# Designing a nanobody against a DUF6894 family protein

The target is a DUF6894 family protein from Methylobacteriaceae, or possibly one domain of it.

Target sequence: MSRYFFDINDGNLLRDEVGRDLEGGEIMRAEALQVAASLMQAEAGDAKETAFVLTVRNETGGECLRIRLVCQVEDFPAHSA

Starting nanobody (VHH): EVQLVESGGGLVQTGGSLRLSCTASGSNFRLKYMGWYRQVPGTQYELVAGIMYGVLPQYEDSVKGRFTISRDNAKNTLYLQMNSLKPEDTGMYYCAGRQRGEPDKSWGQGTQVTVSS

Predicted structure:
């Protein structure tokens, strides 16, 4: 068990100052991917295009994992009355 | 300016439940962090529970399993469901939030929670 910190940057950095205790390796990676999915779902509620970077830091400040997620929307012209 | 208004405090007996609410108001602001803090008189503020982006709940060890933080983004309202209350949970409970680019939190005026034996 080690403490990991999940920073979120969506154009503005939100630093995690609390952290969570996790086993490292694949368990930490799985948790990070679940967090990223939840963030993307939360951002979809704003009906906005989204890009963010989730960075996992260990207790010494070292970056262990980085996840970049992007949602882009392309509208096509339509005829309307 | 973000304004935070708490409600839902009161007197309950040990083992009881309370639900705190905190409504954020202010034009065009989106709080990236919101949390509940408590203070016993003469002590420092203590984090109870926080939530980042409305989706990453975090809890102080002493309240895990008993308290649940949640946020209704459409209503800009933060909730704290407090179950299995103990006399040690007595204190003034404050809602706090942090906006983009703000080094300090914005704070509410607080709501009193008193848990009797």
């Amino acid at each position: 068990m080690s403490r990991y910190f999940f920073d979120i940057n969506d154009g503005n950095l939100l630093r995690d100052e609390v952290g969570r205790d996790l086993e490292g390796g694949e368990i930490m990676r799985a948790e990070a991917l679940q967090v990223a999915a939840s963030l993307m779902q939360a951002e979809a509620g704003d009906a906005k295009e989204t890009a963010f970077v989730l960075t996992v830091r260990n207790e010494t400040g070292g970056e262990c994992l980085r996840i970049r997620l992007v949602c882009q929307v392309e509208d096509f012209p339509a005829h309307s009355a | 300016e973000v304004q935070l208004v708490e409600s839902g405090g009161g007197l309950v007996q040990t083992g009881g439940s309370l639900r705190l609410s905190c409504t954020a108001s202010g034009s065009n602001f989106r709080l990236k962090y919101m949390g509940w803090y408590r203070q016993v008189p003469g002590t420092q503020y203590e984090l109870v529970a926080g939530i980042m982006y409305g989706v990453l709940p975090q809890y102080e060890d002493s309240v895990k399993g008993r308290f649940t933080i949640s946020r209704d983004n459409a209503k800009n309202t933060l909730y704290l469901q407090m179950n299995s209350l103990k006399p040690e949970d007595t204190g003034m409970y404050y809602c706090a939030g942090r906006q983009r680019g703000e080094p300090d939190k914005s704070w509410g005026q607080g709501t009193q929670v008193t848990v009797s034996s």

The site on the target spans a helix face from Val35 to Glu43, neighbouring strands, and loop residues from Asp10 to Val18. Numbering runs sequentially along each chain, not by an antibody scheme.

All structures and binding outcomes here are computed, and none is measured. Each candidate adds mutations to the template, meaning the best binder so far, and is compared with it.

## 1. R30Q and L56V

True or false: R30Q with L56V changes binding very little?

True, by prediction, and the starting design remains the template. The binder loses a charge in CDR1 and shortens a hydrophobic side chain in CDR2. Neither version can be placed reliably on the target, so there are no contacts to interpret.

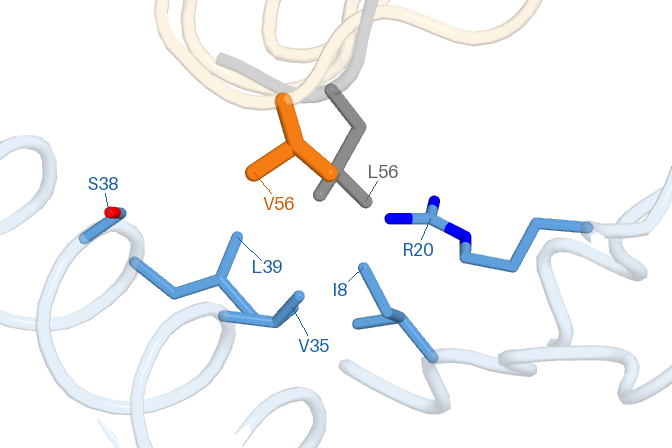
L56V near target Ile8, Arg20, Val35 and Leu39, with the old side chain gray, the new one orange and target residues blue. Each close-up shows one of several predicted models, with close polar atoms joined by dashes; a bond that most other predictions lack is treated as absent in the text.

## 2. Y33F

If we make Y33F, do we lose affinity?

No, predicted affinity is about the same, and the template is unchanged. Removing this CDR1 hydroxyl leaves the binder's placement uncertain.

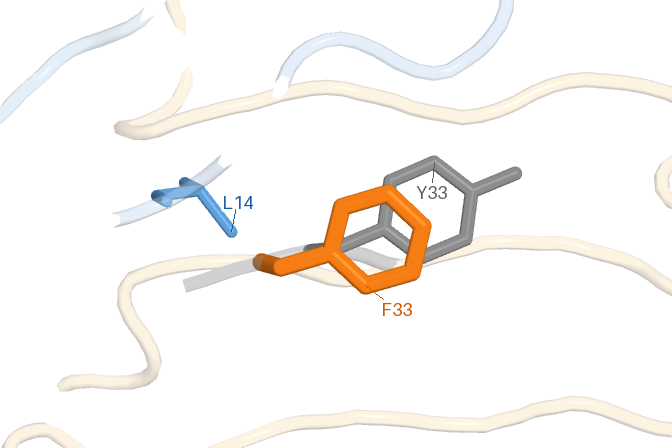
Y33F beside target Leu14.

## 3. M52V, L56W and P103Q

Is binding preserved with M52V, L56W and P103Q?

It is predicted to be preserved and improved, and this candidate becomes the template. A defined binding arrangement now emerges. In CDR2, Trp56 lies against target Phe6, Ile8, Arg20 and Val35, while Val52 meets target Leu14 and Leu39. In CDR3, Gln103 only grazes target Asn12.

The broad indole plausibly anchors the binder between strands and helix in a way that leucine and valine cannot, though no single mutation can be credited.

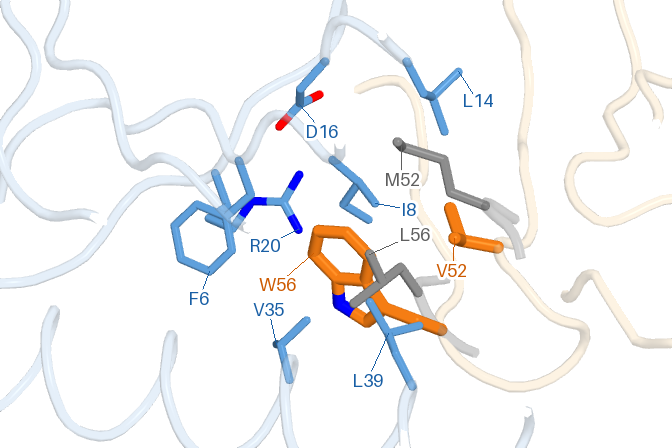
L56W and M52V among target Phe6, Ile8, Leu14, Arg20, Val35 and Leu39.

## 4. Y33F and R98G

Can you tell me whether Y33F with R98G improves or worsens binding?

Neither; the prediction looks neutral, and the template stays. Binder residue 33 loosens its contact with target Leu14, and glycine removes the hydrogen bond from binder Arg98 to the backbone of target Leu13. A backbone hydrogen bond to target Asn12 shifts from binder Gly101 to Arg100. In this template, the arginine at 98 appears dispensable.

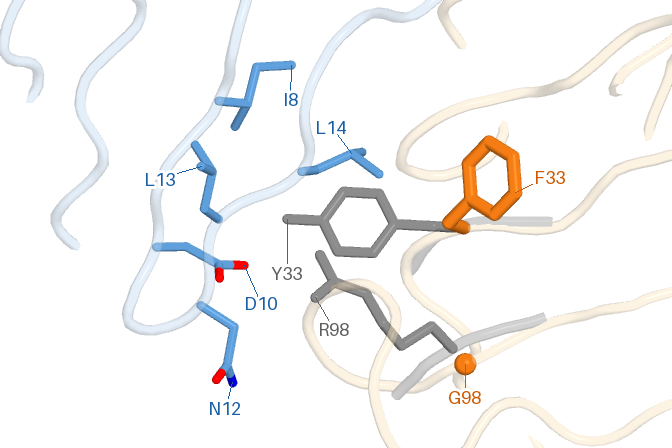
Y33F and R98G with target Asp10, Asn12, Leu13 and Leu14.

## 5. K32F, Y53S and G101R

How do K32F, Y53S and G101R rate: helpful, harmful or neutral?

They help predicted binding and are carried forward. Binder Lys32 forms salt bridges with target Asp10 and Glu43; phenylalanine trades these for packing against target Ile8, Leu14 and Glu43. Binder Ser53 gives up the tyrosine's contacts with target Asp10 and Leu39 and hydrogen-bonds to Glu43.

Binder Arg101 keeps the backbone bond to target Asn12 and adds hydrogen bonding and packing with Asp10. Binder Arg98 gains a salt bridge to target Asp10 and a bond to the Asn12 backbone. Together, the mutations seem to cover a hydrophobic patch while handing the aspartate to CDR3.

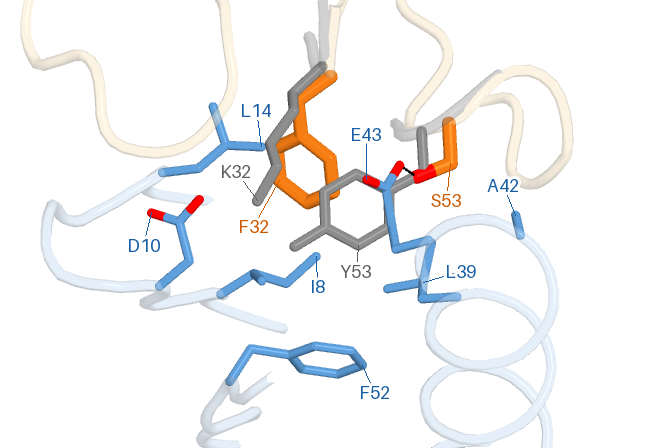
Y53S and K32F with target Ile8, Asp10, Leu14, Leu39 and Glu43.

## 6. P57K and Y59I

What do you predict P57K and Y59I do to complex formation?

Complex formation is predicted to be favoured, and both join the template. Before and after, binder residue 57 has no lasting target contact and residue 59 only brushes target Val18. Binder Phe32 gains packing against target Asp10. An effect on CDR2 shape is possible, but the mutated residues' contacts do not explain the gain.

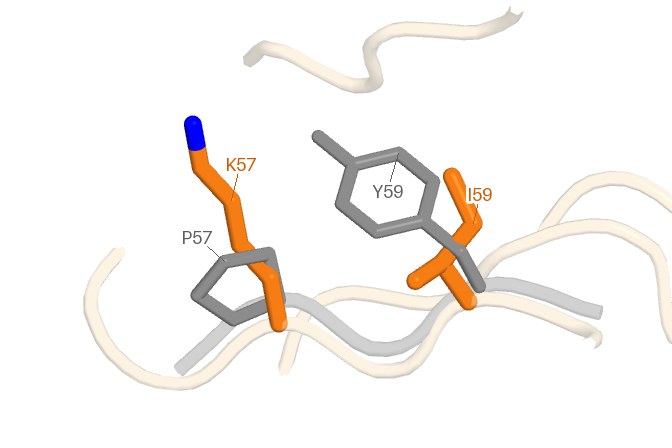
Y59I and P57K, with no target residue close enough to draw.

## 7. S53E, V55F and R98V

True or false: S53E, V55F and R98V together change binding very little?

False; predicted binding deteriorates, and the template stands. Binder Glu53 replaces a hydrogen bond to target Glu43 with a nearby like charge. Binder Phe55 meets target Ser38 and Leu39, where valine meets Ser38 and Ala42. Binder Val98 loses the arginine's links to target Asp10, Asn12 and Leu13, and binder Phe32 and Val52 shed some contacts. Repulsion and the lost salt bridge are both plausible causes.

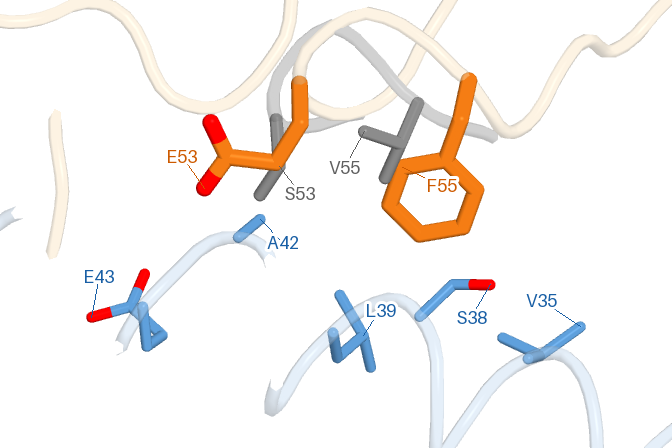
V55F and S53E beside target Ser38, Leu39, Ala42 and Glu43.

## 8. F32Y, Y33W and R98H

If we make F32Y, Y33W and R98H, do we lose affinity?

Yes, predicted affinity falls sharply, and the candidate is dropped. Binder Tyr32 keeps target Glu43 but loses Ile8, Asp10, Leu14 and Phe52, perhaps because its hydroxyl fits poorly there. Binder Trp33 still rests on target Leu14. Binder His98 merely skims that leucine, without the arginine's salt bridge or hydrogen bonds. The damage may come from several positions.

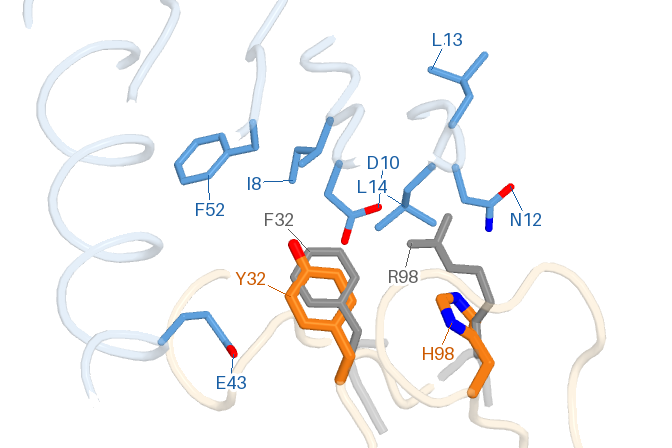
F32Y and R98H with target Ile8, Asp10, Asn12, Leu13, Leu14 and Glu43.

## 9. Y33F

Is binding preserved when the current template takes Y33F?

It is preserved and improved in the prediction, so the mutation is kept. Either ring sits against target Leu14, but the binder's framework now engages target Glu17: Tyr37 hydrogen-bonds to it, and both Tyr37 and Leu47 pack against it. Losing the hydroxyl may let this face settle closer. The same mutation is neutral in candidate 2, so its value appears to depend on the surrounding interface.

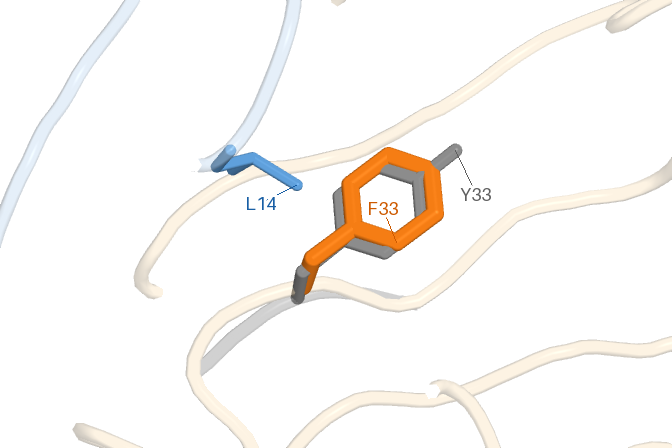
Y33F next to target Leu14.

## 10. Q58E, R98P and R100P

Do Q58E, R98P and R100P improve or worsen binding?

They worsen predicted binding greatly and are discarded. The binder no longer has a reliable placement. In the template, its Arg98 and Arg100 pair with target Asp10 and Glu43, and its Gln58 lies lightly against target Asp16, Val18 and Arg20. A more negative binder probably suits this acidic site poorly, and the prolines may also distort CDR3.

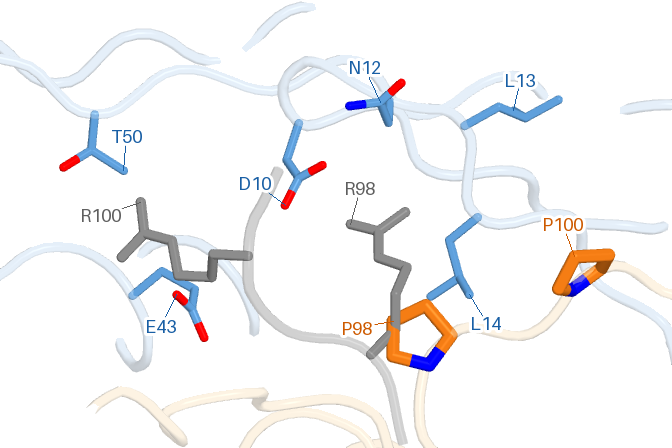
R98P and R100P laid onto the template's pose, near target Asp10, Asn12, Leu13 and Glu43.

## 11. F33A, W56L and Q103A

Do F33A, W56L and Q103A help, hurt or make no difference?

They hurt predicted binding, and the template stays. Binder Leu56 retains target Phe6, Arg20 and Val35 but misses Ile8. Binder Ala33 still reaches target Leu14, yet binder Tyr37 and Leu47 lose hold of target Glu17. Binder residue 103 remains marginal. Smaller side chains probably fill the interface less well than the aromatic rings do.

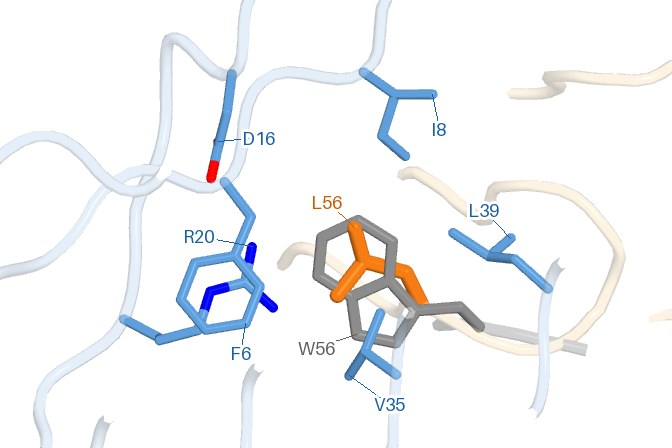
W56L among target Phe6, Ile8, Arg20 and Val35.

## 12. R98D and R101M

What outcome do you expect from R98D and R101M on complex formation?

It is predicted to be strongly disfavoured, and neither mutation is kept. Binder Asp98 loses the salt bridge to target Asp10 and the bonds to that loop's backbone. Binder Met101 touches target Asp10 and Gly11 but lacks the arginine's backbone hydrogen bonds. The salt bridge from binder Lys105 to target Glu17 also disappears. CDR3 seems to need positive charge beside this acidic loop.

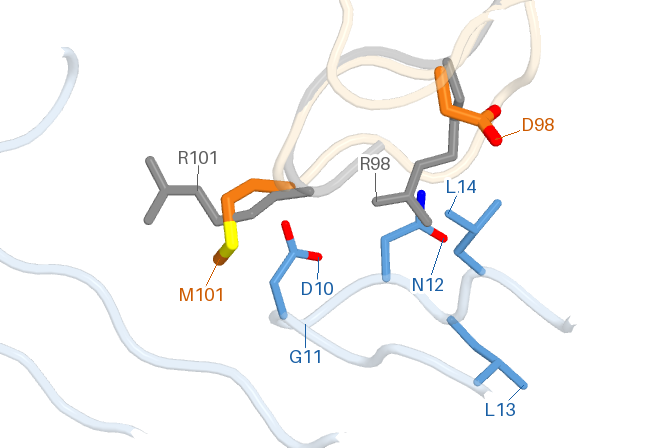
R101M and R98D along target Asp10 to Leu14.

## 13. F33Q, V55L and Q103N

True or false: F33Q, V55L and Q103N leave binding much as it is?

False; modelled binding deteriorates severely, and the template holds. Local changes are modest: binder Gln33 still meets target Leu14, binder Leu55 keeps target Ser38 but loses Ala42, and binder Asn103 stays peripheral. However, binder Phe32 leaves target Ile8 and Leu14, and binder Tyr37 loses its bond to target Glu17. Disturbed hydrophobic packing may outweigh new CDR2 hydrogen bonds to target Asp16 and Arg20.

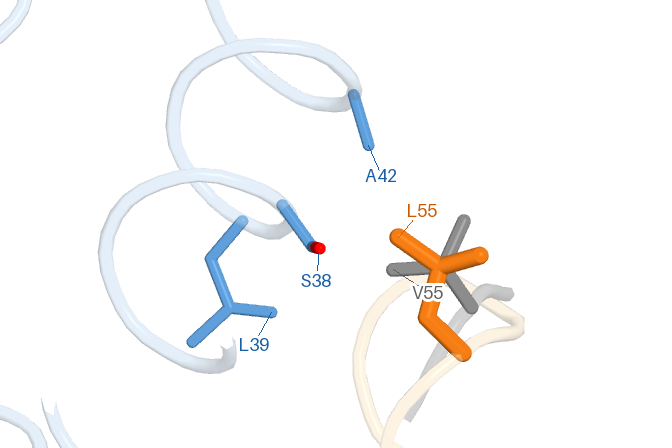
V55L beside target Ser38, Leu39 and Ala42.

## 14. V52Y

If we make V52Y, does affinity fall?

No, computed affinity is kept, and the template retains valine. Binder Tyr52 contacts target Ile8 and Leu14 in place of Leu14 and Leu39, while binder Phe32 and Trp56 take over target Leu39. Some CDR3 contacts go, including the Lys105 salt bridge to target Glu17. The larger ring appears to fit, with gains and losses roughly cancelling.

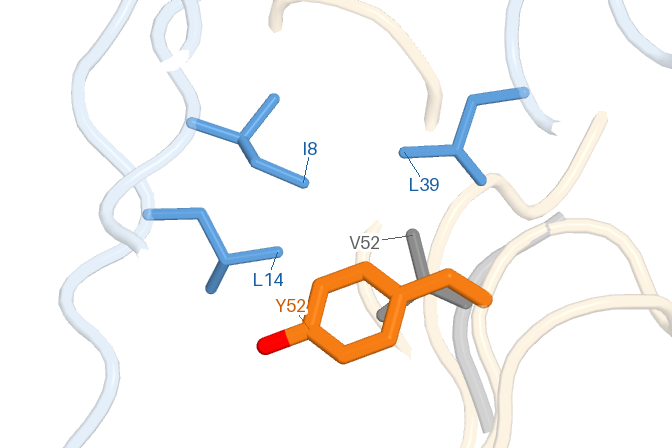
V52Y with target Ile8, Leu14 and Leu39.

## 15. Q58N

Is binding preserved in the Q58N candidate?

Yes, it is predicted to be essentially preserved, and the template is unchanged. Where glutamine makes only glancing contacts, binder Asn58 packs against target Val18 and hydrogen-bonds to Arg20. Such a bond may gain little because it replaces bonds to water.

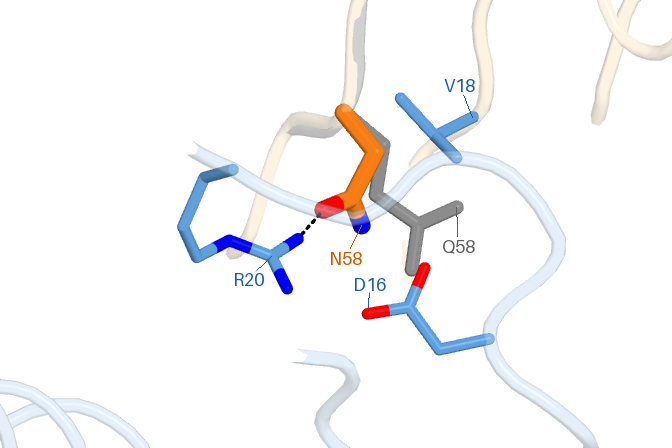
Q58N near target Asp16, Val18 and Arg20.

## 16. N28I and F29S

Can you tell whether N28I with F29S improves or worsens binding?

It improves predicted binding, and this candidate becomes the template. Neither binder position makes a persistent target contact before or after, so contacts do not explain the result. The pair might influence how CDR1 is shaped.

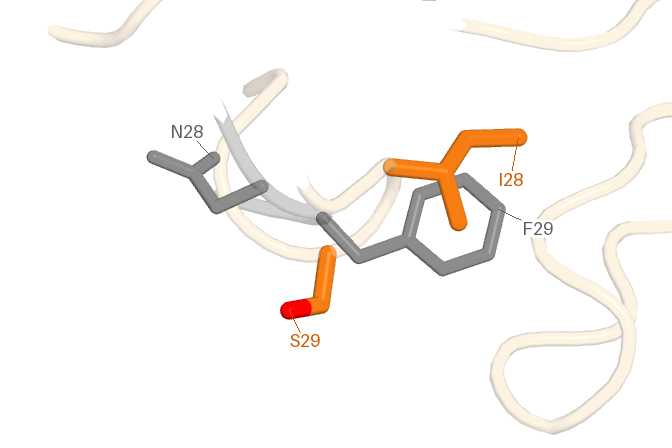
N28I and F29S, with the old binder laid onto the new pose and no target residue close enough to draw.

## 17. F32H and K105I

How would you rate F32H with K105I: helpful, harmful or neutral?

The pair is very harmful to predicted binding and is not kept. Binder His32 only grazes target Ile8, Asp10, Leu14 and Glu43, against which phenylalanine packs. Binder Ile105 cannot form the lysine's salt bridge to target Glu17. Both the smaller, more polar ring and the missing charge may contribute.

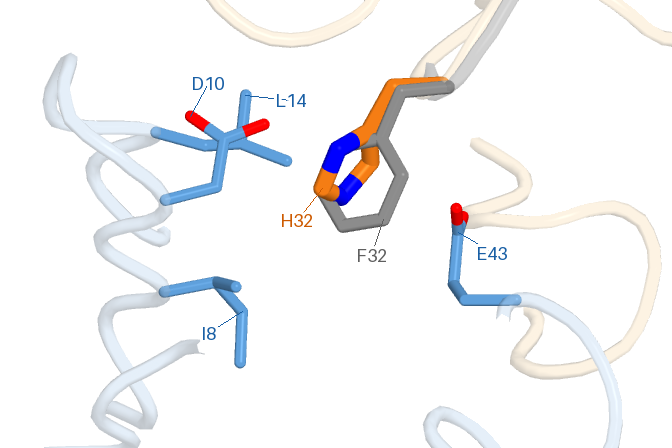
F32H with target Ile8, Asp10, Leu14 and Glu43.

## What does this target want from a binder?

The best design is candidate 16, predicted to bind far better than the start and with a confidently modelled interface. It carries N28I, F29S, K32F, Y33F, M52V, Y53S, L56W, P57K, Y59I, G101R and P103Q.

Final sequence: EVQLVESGGGLVQTGGSLRLSCTASGSISRLFFMGWYRQVPGTQYELVAGIVSGVWKQIEDSVKGRFTISRDNAKNTLYLQMNSLKPEDTGMYYCAGRQRREQDKSWGQGTQVTVSS

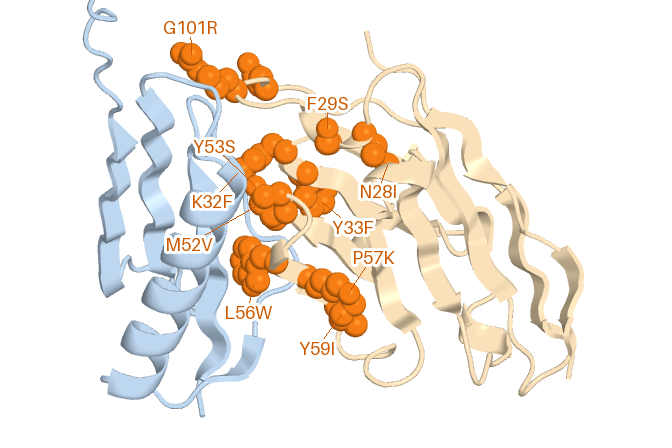
The whole final complex, with the target pale blue, the binder pale orange and side chains that differ from the start as orange spheres.

The predictions favour a hydrophobic centre, with binder Phe32, Phe33, Val52 and Trp56 covering target Phe6, Ile8, Leu14, Val35 and Leu39. Binder position 52 also accepts tyrosine. Along the helix they favour small side chains, with binder Ser53 bonding to target Glu43 and binder Val55 against target Ala42.

Around that centre, they favour a positive CDR3. Binder Arg98, Arg100 and Lys105 pair with target Asp10, Glu43 and Glu17 respectively, while the backbone of binder Arg101 bonds to target Asp10 and Asn12. In the framework, Tyr37 and Leu47 meet target Glu17, and Asp61 pairs with target Arg3.

The predictions disfavour candidates with polar rings at binder position 32, alanine or glutamine at 33, an acid at 53, more bulk at 55 or less at 56. They also disfavour removing CDR3's positive charges once their salt bridges have formed. These mutations mostly appear in groups, so the advice is firmer for the combinations than for any single residue.